The target was the CRISPR-associated endoribonuclease Cas2 from Fretibacterium, represented by this sequence: MPGIVHVLAYDIHDDRRRRRMAKLMEGRATRVQESVFETCQTKKQVMELIRDSLPFLNPSEGDSLRAYRVCADCMRHFQTVGGERIDWESALILH

The starting design was an 86-residue minibinder: NLPKYVVILAILIGEDFNDVRYEVKKIQSEEELRKVLEEELKYFDGKTVDEAIEAIENDGEWFAENEDGMIILAFSYEKYLEKLNQ

A model of the two together, with the target as the first chain:
């Protein structure tokens, strides 16, 4: 089943919860910035990642998680200054 | 403060269903859960609110996909947290 590229970004105000979120994301996605990850997974897998992130978010402290779906054509237009761009186009072809 | 249940929806949208929208609904009571499921299961032929509630009570979660590719995951947050702590 083809994956769908998502950009996942969180803002978590407690150090312990932030480290727990980071560990979760490192197991399911690729870090591109301190609190920003990219993943190529099915919609069900992304739903499960959202589910598993919920214990680490405290809305009363302003914590949030954002998931942005990125179309395949849009991926060819990603630009970065600093760091490396993940080549999801090659990953999609191999799967 | 913590929800008792959570419902997550993945909905295909756009001209040719190439896009997906995720909705997360935090639910504080079984009464609220029933109301949410009554609305959402209109799009899931052959699925009932009672069946979903029963699965949540017995297994901690309930999952379905319809013919249009819409997906719903409903779960007991309390039971989910208990599993994480074991």
């Amino acid at each position: 089943m083809p994956g769908i590229v998502h950009v996942l970004a969180y803002d978590i105000h407690d150090d312990r919860r932030r480290r727990r979120m980071a560990k979760l994301m490192e197991g399911r996605a690729t870090r591109v910035q301190e609190s920003v990850f990219e993943t190529c997974q099915t919609k069900k897998q992304v739903m499960e990642l959202i589910r598993d992130s919920l214990p680490f978010l405290n809305p009363s402290e302003g914590d949030s998680l954002r998931a942005y779906r990125v179309c395949a054509d849009c991926m060819r237009h990603f630009q970065t200054v600093g760091g490396e761009r993940i080549d999801w186009e090659s990953a999609l072809i191999l799967h | 403060n913590l929800p008792k249940y959570v419902v997550i929806l993945a909905i295909l949208i756009g001209e040719d269903f190439n896009d997906v929208r995720y909705e997360v609904k935090k639910i504080q009571s079984e009464e609220e859960l029933r109301k949410v499921l009554e609305e959402e299961l209109k799009y899931f032929d052959g699925k009932t609110v009672d069946e979903a509630i029963e699965a949540i009570e017995n297994d901690g979660e309930w999952f379905a996909e319809n013919e249009d590719g819409m997906i719903i995951l409903a779960f007991s947050y309390e039971k989910y947290l208990e599993k994480l702590n074991q």

Every verdict on binding came from a predicted interface, so structures and outcomes alike were computed, not measured.

The site centred on a helical stretch of the target, from Lys43 to Pro55, with His6 and Arg69 on nearby strands. The binder's strands laid Ile8, Ile71, Leu73 and Phe75 over the region of target Met47 and Arg51, and Val6 against target Leu54. Binder Tyr22 reached target His6, while Tyr77, Tyr80 and Leu81 on the binder's third helix covered the Pro55 end of the site. Binder Glu61 and Glu65 formed salt bridges with target Arg51 and Lys43, respectively. Each variant was made from the best design so far, called the working design, and compared with it.

## Variant 1: D19Y

With D19Y, predicted affinity was retained. Binder Asp19, in a loop, had only grazed target Arg69, whereas the tyrosine lay against target Ile50 and Leu54. The binder shifted, however, and lost contacts including the backbone hydrogen bond from its Asn18 to target Arg69. Gains and losses may have cancelled, and the change was not kept.

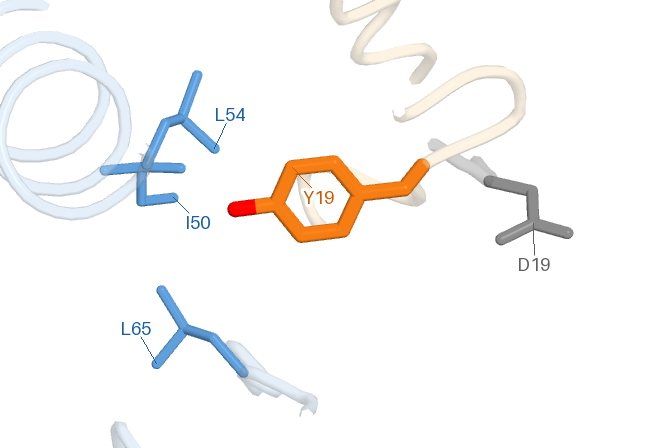
D19Y with the old binder laid onto the new pose, showing the old side chain in gray, the new one in orange, and target Ile50, Leu54 and Leu65 in blue. These views use one predicted model apiece and draw its polar contacts as dashes; the description keeps to bonds found in a majority of the models.

## Variant 2: F75W

The consequence of F75W was poorer predicted binding. Phe75, on the binder's fourth strand, had rested against target Arg51. With tryptophan the binder could not be placed reliably, so crowding by the larger ring was only a possible cause. Phe75 stayed.

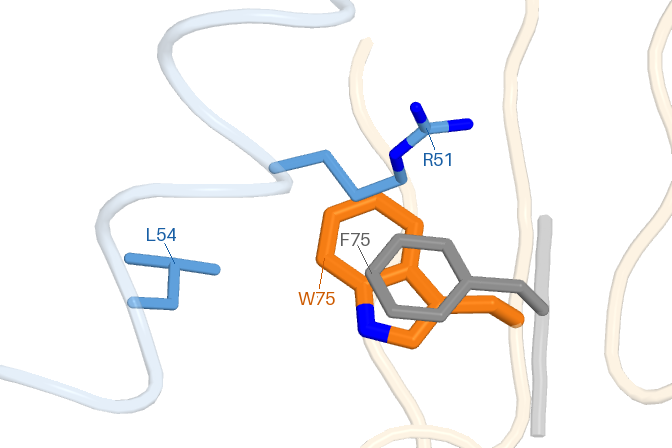
F75W beside target Arg51 and Leu54.

## Variant 3: Y77R

The Y77R variant was expected to bind more weakly than the working design. Binder Tyr77 had covered target Leu54, and no dependable arrangement emerged with arginine. A flexible, charged side chain was probably a poor substitute for a ring on this nonpolar patch, and the change was dropped.

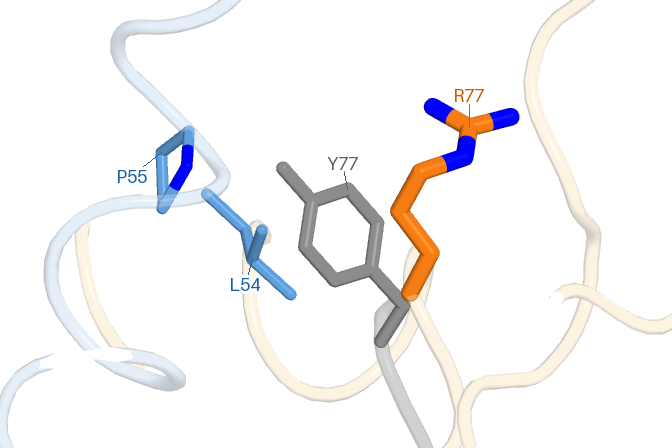
Y77R near target Leu54 and Pro55.

## Variant 4: I8V

I8V led to a loss of predicted affinity. Ile8, on the binder's first strand, had touched target Met47 and Arg51. Valine is one carbon smaller and may have left a gap, although the variant's complex was too uncertain to show one. Isoleucine remained.

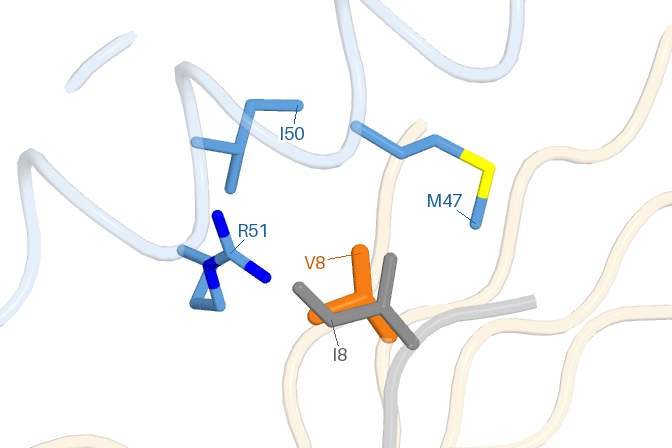
I8V with target Met47, Ile50 and Arg51.

## Variant 5: L9W

L9W made the binder no better or worse in predicted binding. Leucine and tryptophan at this first-strand position both merely brushed target Met47, so the extra bulk found little use. Binder Glu65 lost its salt bridge to target Lys43 and binder Leu81 left target Pro55, without evident cost. The change was not adopted.

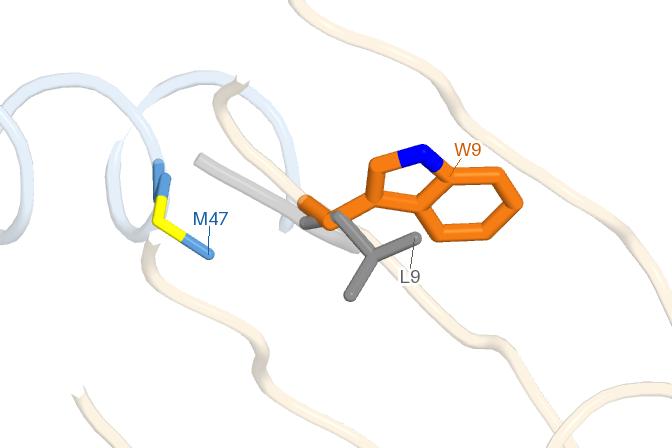
L9W beside target Met47.

## Variant 6: E61D

Set against the working design, E61D was indistinguishable in computed binding. On the binder's third strand, the shorter aspartate gave up the salt bridge to target Arg51. The bridge from binder Glu65 to target Lys43 also disappeared, while binder Ile8 gained contact with target Ile50. These ion pairs seemed dispensable here, but Glu61 stayed.

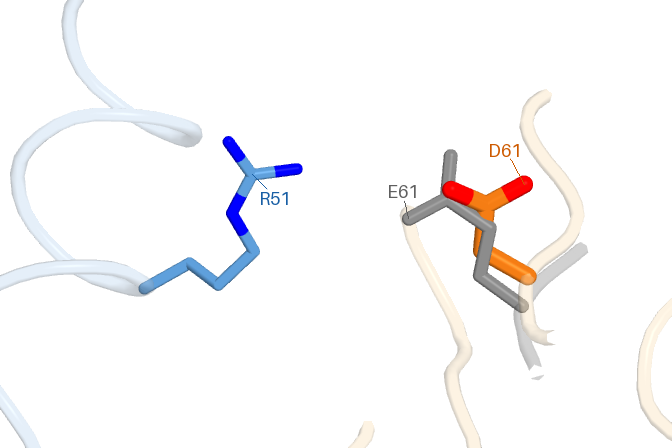
E61D beside target Arg51.

## Variant 7: K26Q

Predicted affinity was maintained with K26Q. Lys26, on the binder's second strand, had scarcely reached target Pro59, and glutamine made no lasting contact, as suited a peripheral position. The salt bridge from binder Glu65 to target Lys43 again vanished without apparent penalty. The working design was unchanged.

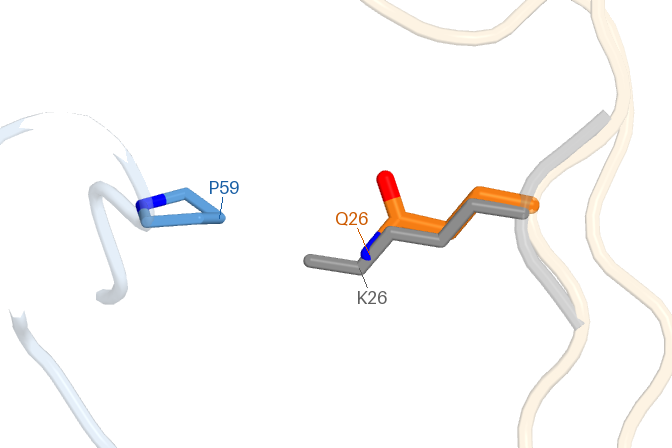
K26Q near target Pro59.

## Variant 8: I71A

The effect of I71A was improved predicted binding. Ile71, on the binder's fourth strand, had touched target Lys43 and Met47; alanine kept only Met47. Binder Leu12 also lost target Lys43, but binder Ile8 gained target Ile50 and binder Leu73 gained target Glu48. The smaller side chain may have let the sheet settle against the target helix, even though binder Glu61 now approached the like charge of target Glu48. This variant became the working design.

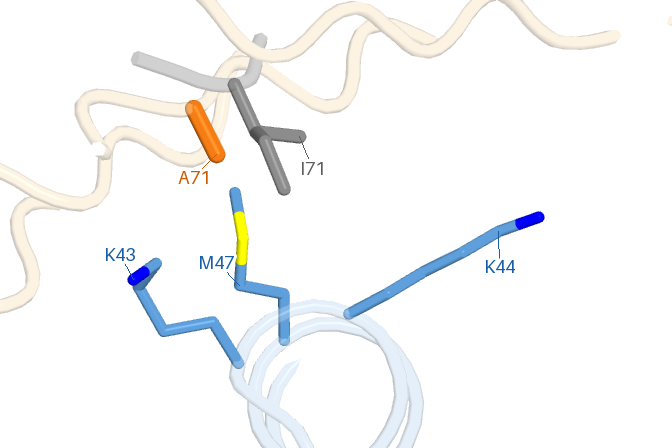
I71A with target Lys43, Lys44 and Met47.

## Variant 9: N18D

The N18D variant was expected to bind on a par with the working design. Both residues in this binder loop hydrogen-bonded to target Arg69 through the backbone, which probably explained why adding a complementary charge mattered little. Asn18 was retained.

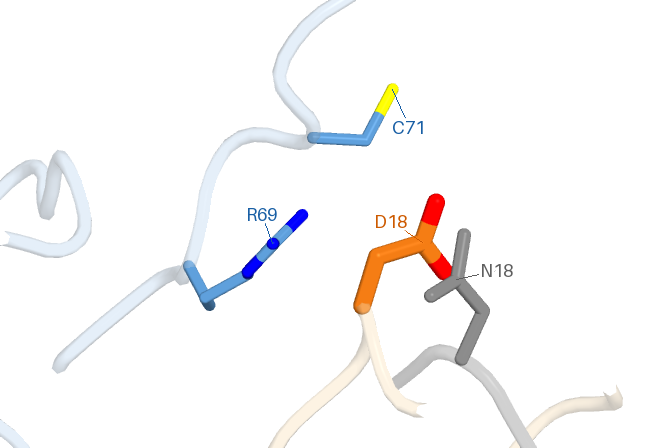
N18D near target Arg69 and Cys71.

## Variant 10: Y22D

Y22D brought a large loss of predicted affinity. Tyr22, on the binder's second strand, had hydrogen-bonded to target His6 and nestled against that residue and target Val46, Met47 and Ile50. The variant had no trustworthy placement. Aspartate presumably both removed the ring's packing and put a charge in largely nonpolar surroundings, and it was discarded.

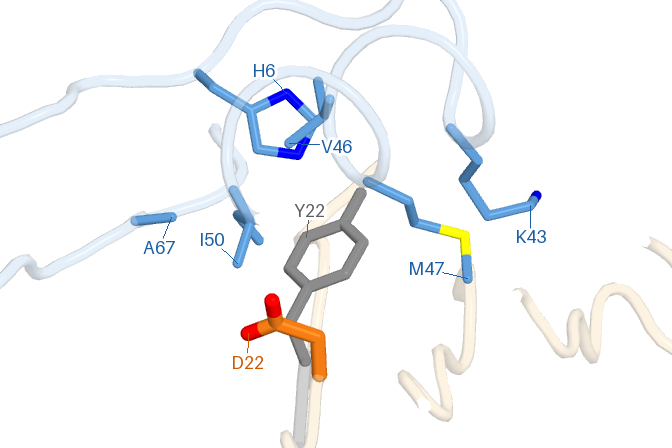
Y22D laid onto the earlier design's pose, among target His6, Lys43, Val46, Met47, Ile50 and Ala67.

## Variant 11: F63I

F63I made the binder a poorer predicted partner for the target. Both side chains at this third-strand position lay against target Lys44, and binder Glu61 was no longer close to target Glu48, so the contacts did not explain the decline. A flat ring might cover the lysine's hydrocarbon stem better than a branched chain. Phe63 stayed.

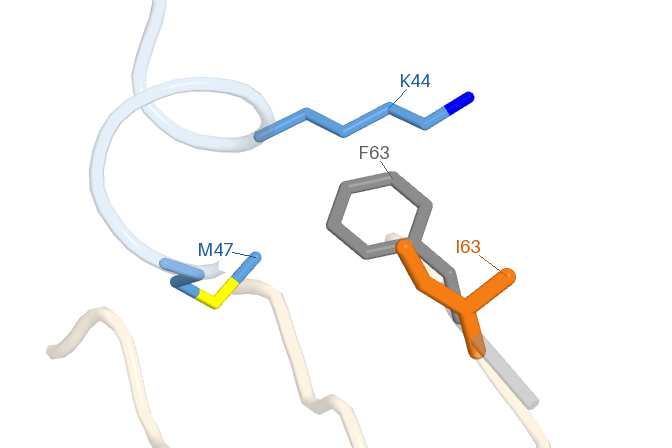
F63I beside target Lys44 and Met47.

## Variant 12: Y80L

Compared with the working design, Y80L was superior in modelled binding. Tyr80, on the binder's third helix, had touched target Arg51 and Asp52 and hydrogen-bonded to the latter. Leucine kept Arg51 and exchanged Asp52 for target Pro55. Binder Tyr77 moved from target Leu54 to Pro55, and binder Ala71 reached target Lys43. A better nonpolar fit apparently outweighed the lost hydrogen bond, and Y80L joined I71A in the working design.

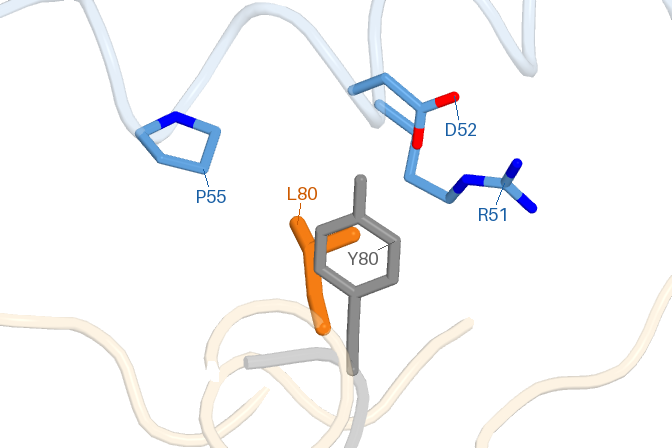
Y80L with target Arg51, Asp52 and Pro55.

## Variant 13: F75Y

With F75Y, predicted affinity was greatly diminished. Binder Phe75 had still lain against target Arg51, and tyrosine left the complex without a reliable geometry. Like tryptophan earlier, it added both bulk and a polar group, suggesting that this position suited a plain hydrocarbon ring. The change was rejected.

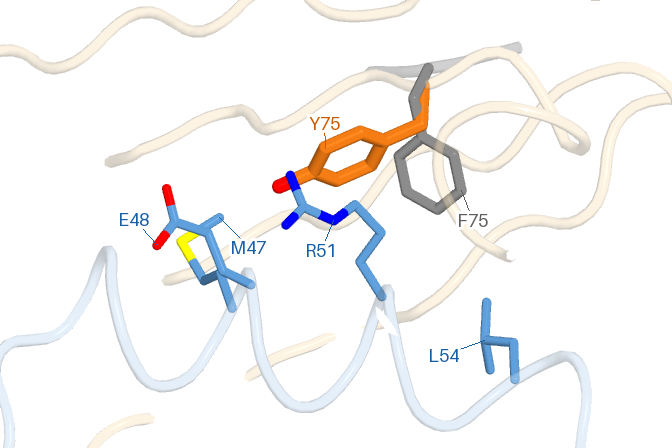
F75Y laid onto the earlier design's pose, with target Met47, Glu48, Arg51 and Leu54.

## Variant 14: F17P

The result of F17P was stronger predicted binding. Binder Phe17 had made no persistent target contact, whereas the proline's backbone accepted a hydrogen bond from target Lys43. Nearby, binder Asp16 formed a salt bridge with target Arg69, binder Asn18 met target Ile4, and binder Val20 moved from target Arg69 to Lys43, which binder Ala71 no longer touched. Proline restricts backbone rotation and may have favored a loop shape that matched the target. The change was carried forward with I71A and Y80L.

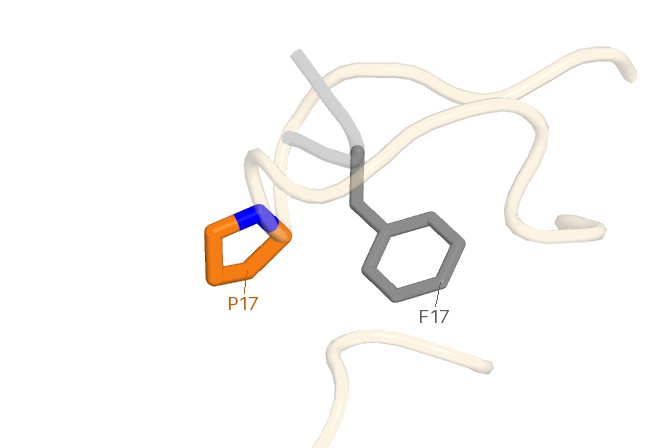
F17P with the old binder laid onto the new pose and no target residue near enough to be drawn.

## Variant 15: Y77I

The Y77I variant was expected to bind less well than the working design. Binder Tyr77 had been resting on target Pro55, while isoleucine found no stable contact. Together with the arginine result, this suggested that the ring's reach and flat face mattered, and that hydrophobicity alone was insufficient. Tyr77 remained.

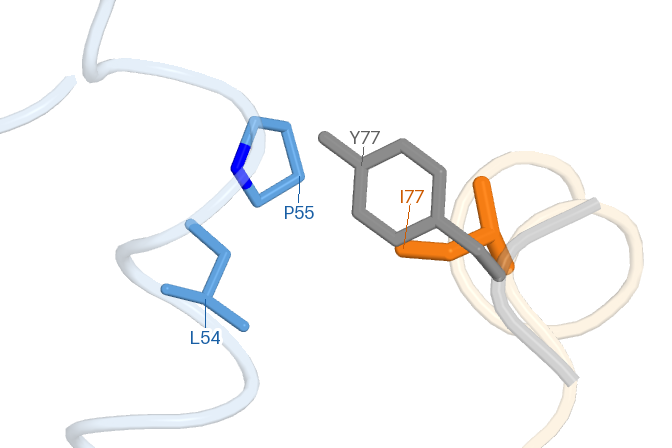
Y77I near target Leu54 and Pro55.

## Variant 16: F63W

F63W gave parity in predicted affinity. The binder's new tryptophan preserved the contact with target Lys44 and extended to target Met47. Taken with F63I, this pointed to a preference for an aromatic side chain, with no reward for a larger one. Phenylalanine was kept.

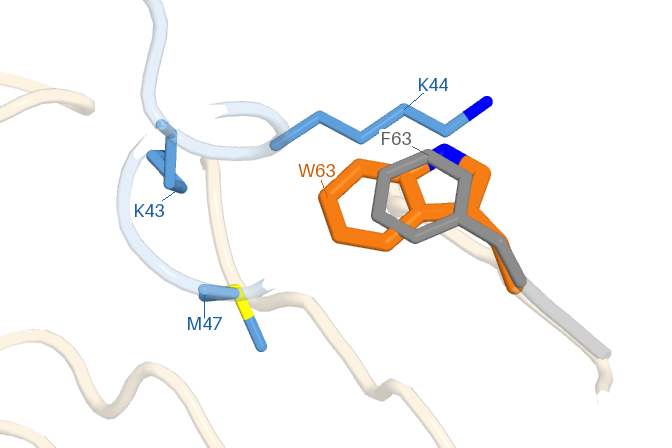
F63W with target Lys43, Lys44 and Met47.

## Variant 17: V6M

V6M made predicted binding far worse. Val6, on the binder's first strand, had sat against target Leu54, and the methionine variant could not be positioned with any certainty. The longer chain may have crowded the interface or supported the strand less well than compact, branched valine. It was not retained.

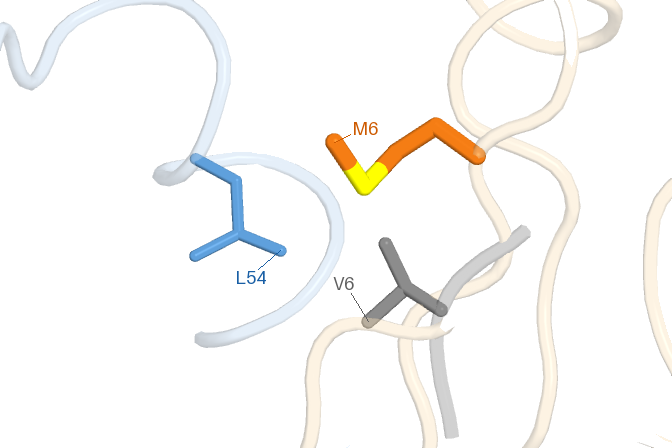
V6M laid onto the earlier design's pose, beside target Leu54.

## Variant 18: L84H

Set beside the working design, L84H was about equal in computed binding. Leu84, on the binder's third helix, had touched target Pro55. Histidine kept that contact, added target Asp52 and Phe56, and hydrogen-bonded to the Asp52 backbone. The cost of removing water from a polar ring may have offset these additions. Leu84 stayed.

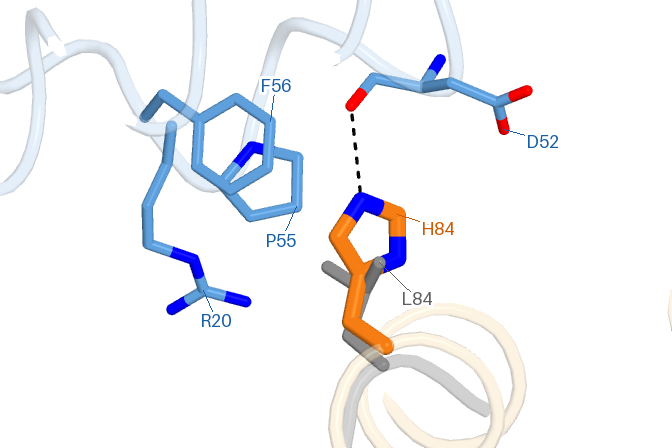
L84H with target Arg20, Asp52, Pro55 and Phe56.

## The final design

The best design overall was F17P/I71A/Y80L. It was predicted to bind far better than the starting design, and its interface was modelled with confidence.

Its sequence was: NLPKYVVILAILIGEDPNDVRYEVKKIQSEEELRKVLEEELKYFDGKTVDEAIEAIENDGEWFAENEDGMAILAFSYEKLLEKLNQ

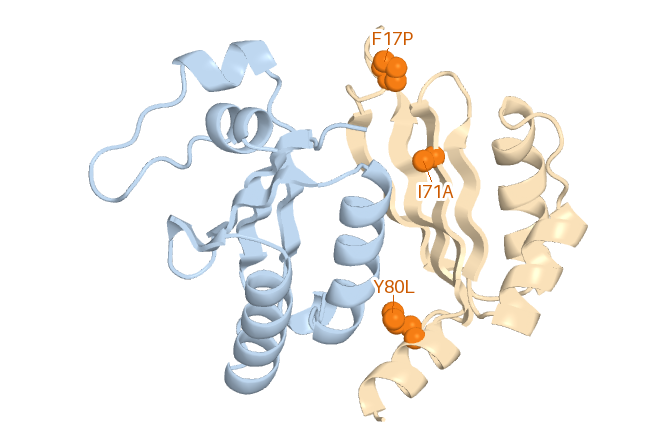
The whole final complex, with the target in pale blue, the binder in pale orange and the side chains changed by F17P/I71A/Y80L as orange spheres.

The predictions favored a closely fitted, mostly nonpolar binder face over target Met47, Ile50, Arg51, Leu54 and Pro55. On the binder, this meant compact valine at position 6, isoleucine at 8, phenylalanine at 75, and tyrosine at 22, where it combined packing with a hydrogen bond to target His6. Aromatic rings were preferred at binder positions 63 and 77. Smaller side chains did better at 71 and 80, as alanine and leucine, and proline at 17 appeared to help the loop engage target Lys43 and Arg69.

The binder changes most strongly disfavored were aspartate at 22, tyrosine at 75 and methionine at 6. The predictions also argued against tryptophan at 75, shortening Ile8, or removing the ring at 63 or 77. The substitutions tried at 9, 18, 19, 26, 61 and 84 made little difference, even when a polar contact was gained or lost. In these models, the target rewarded a good fit of shape more consistently than the addition of contacts.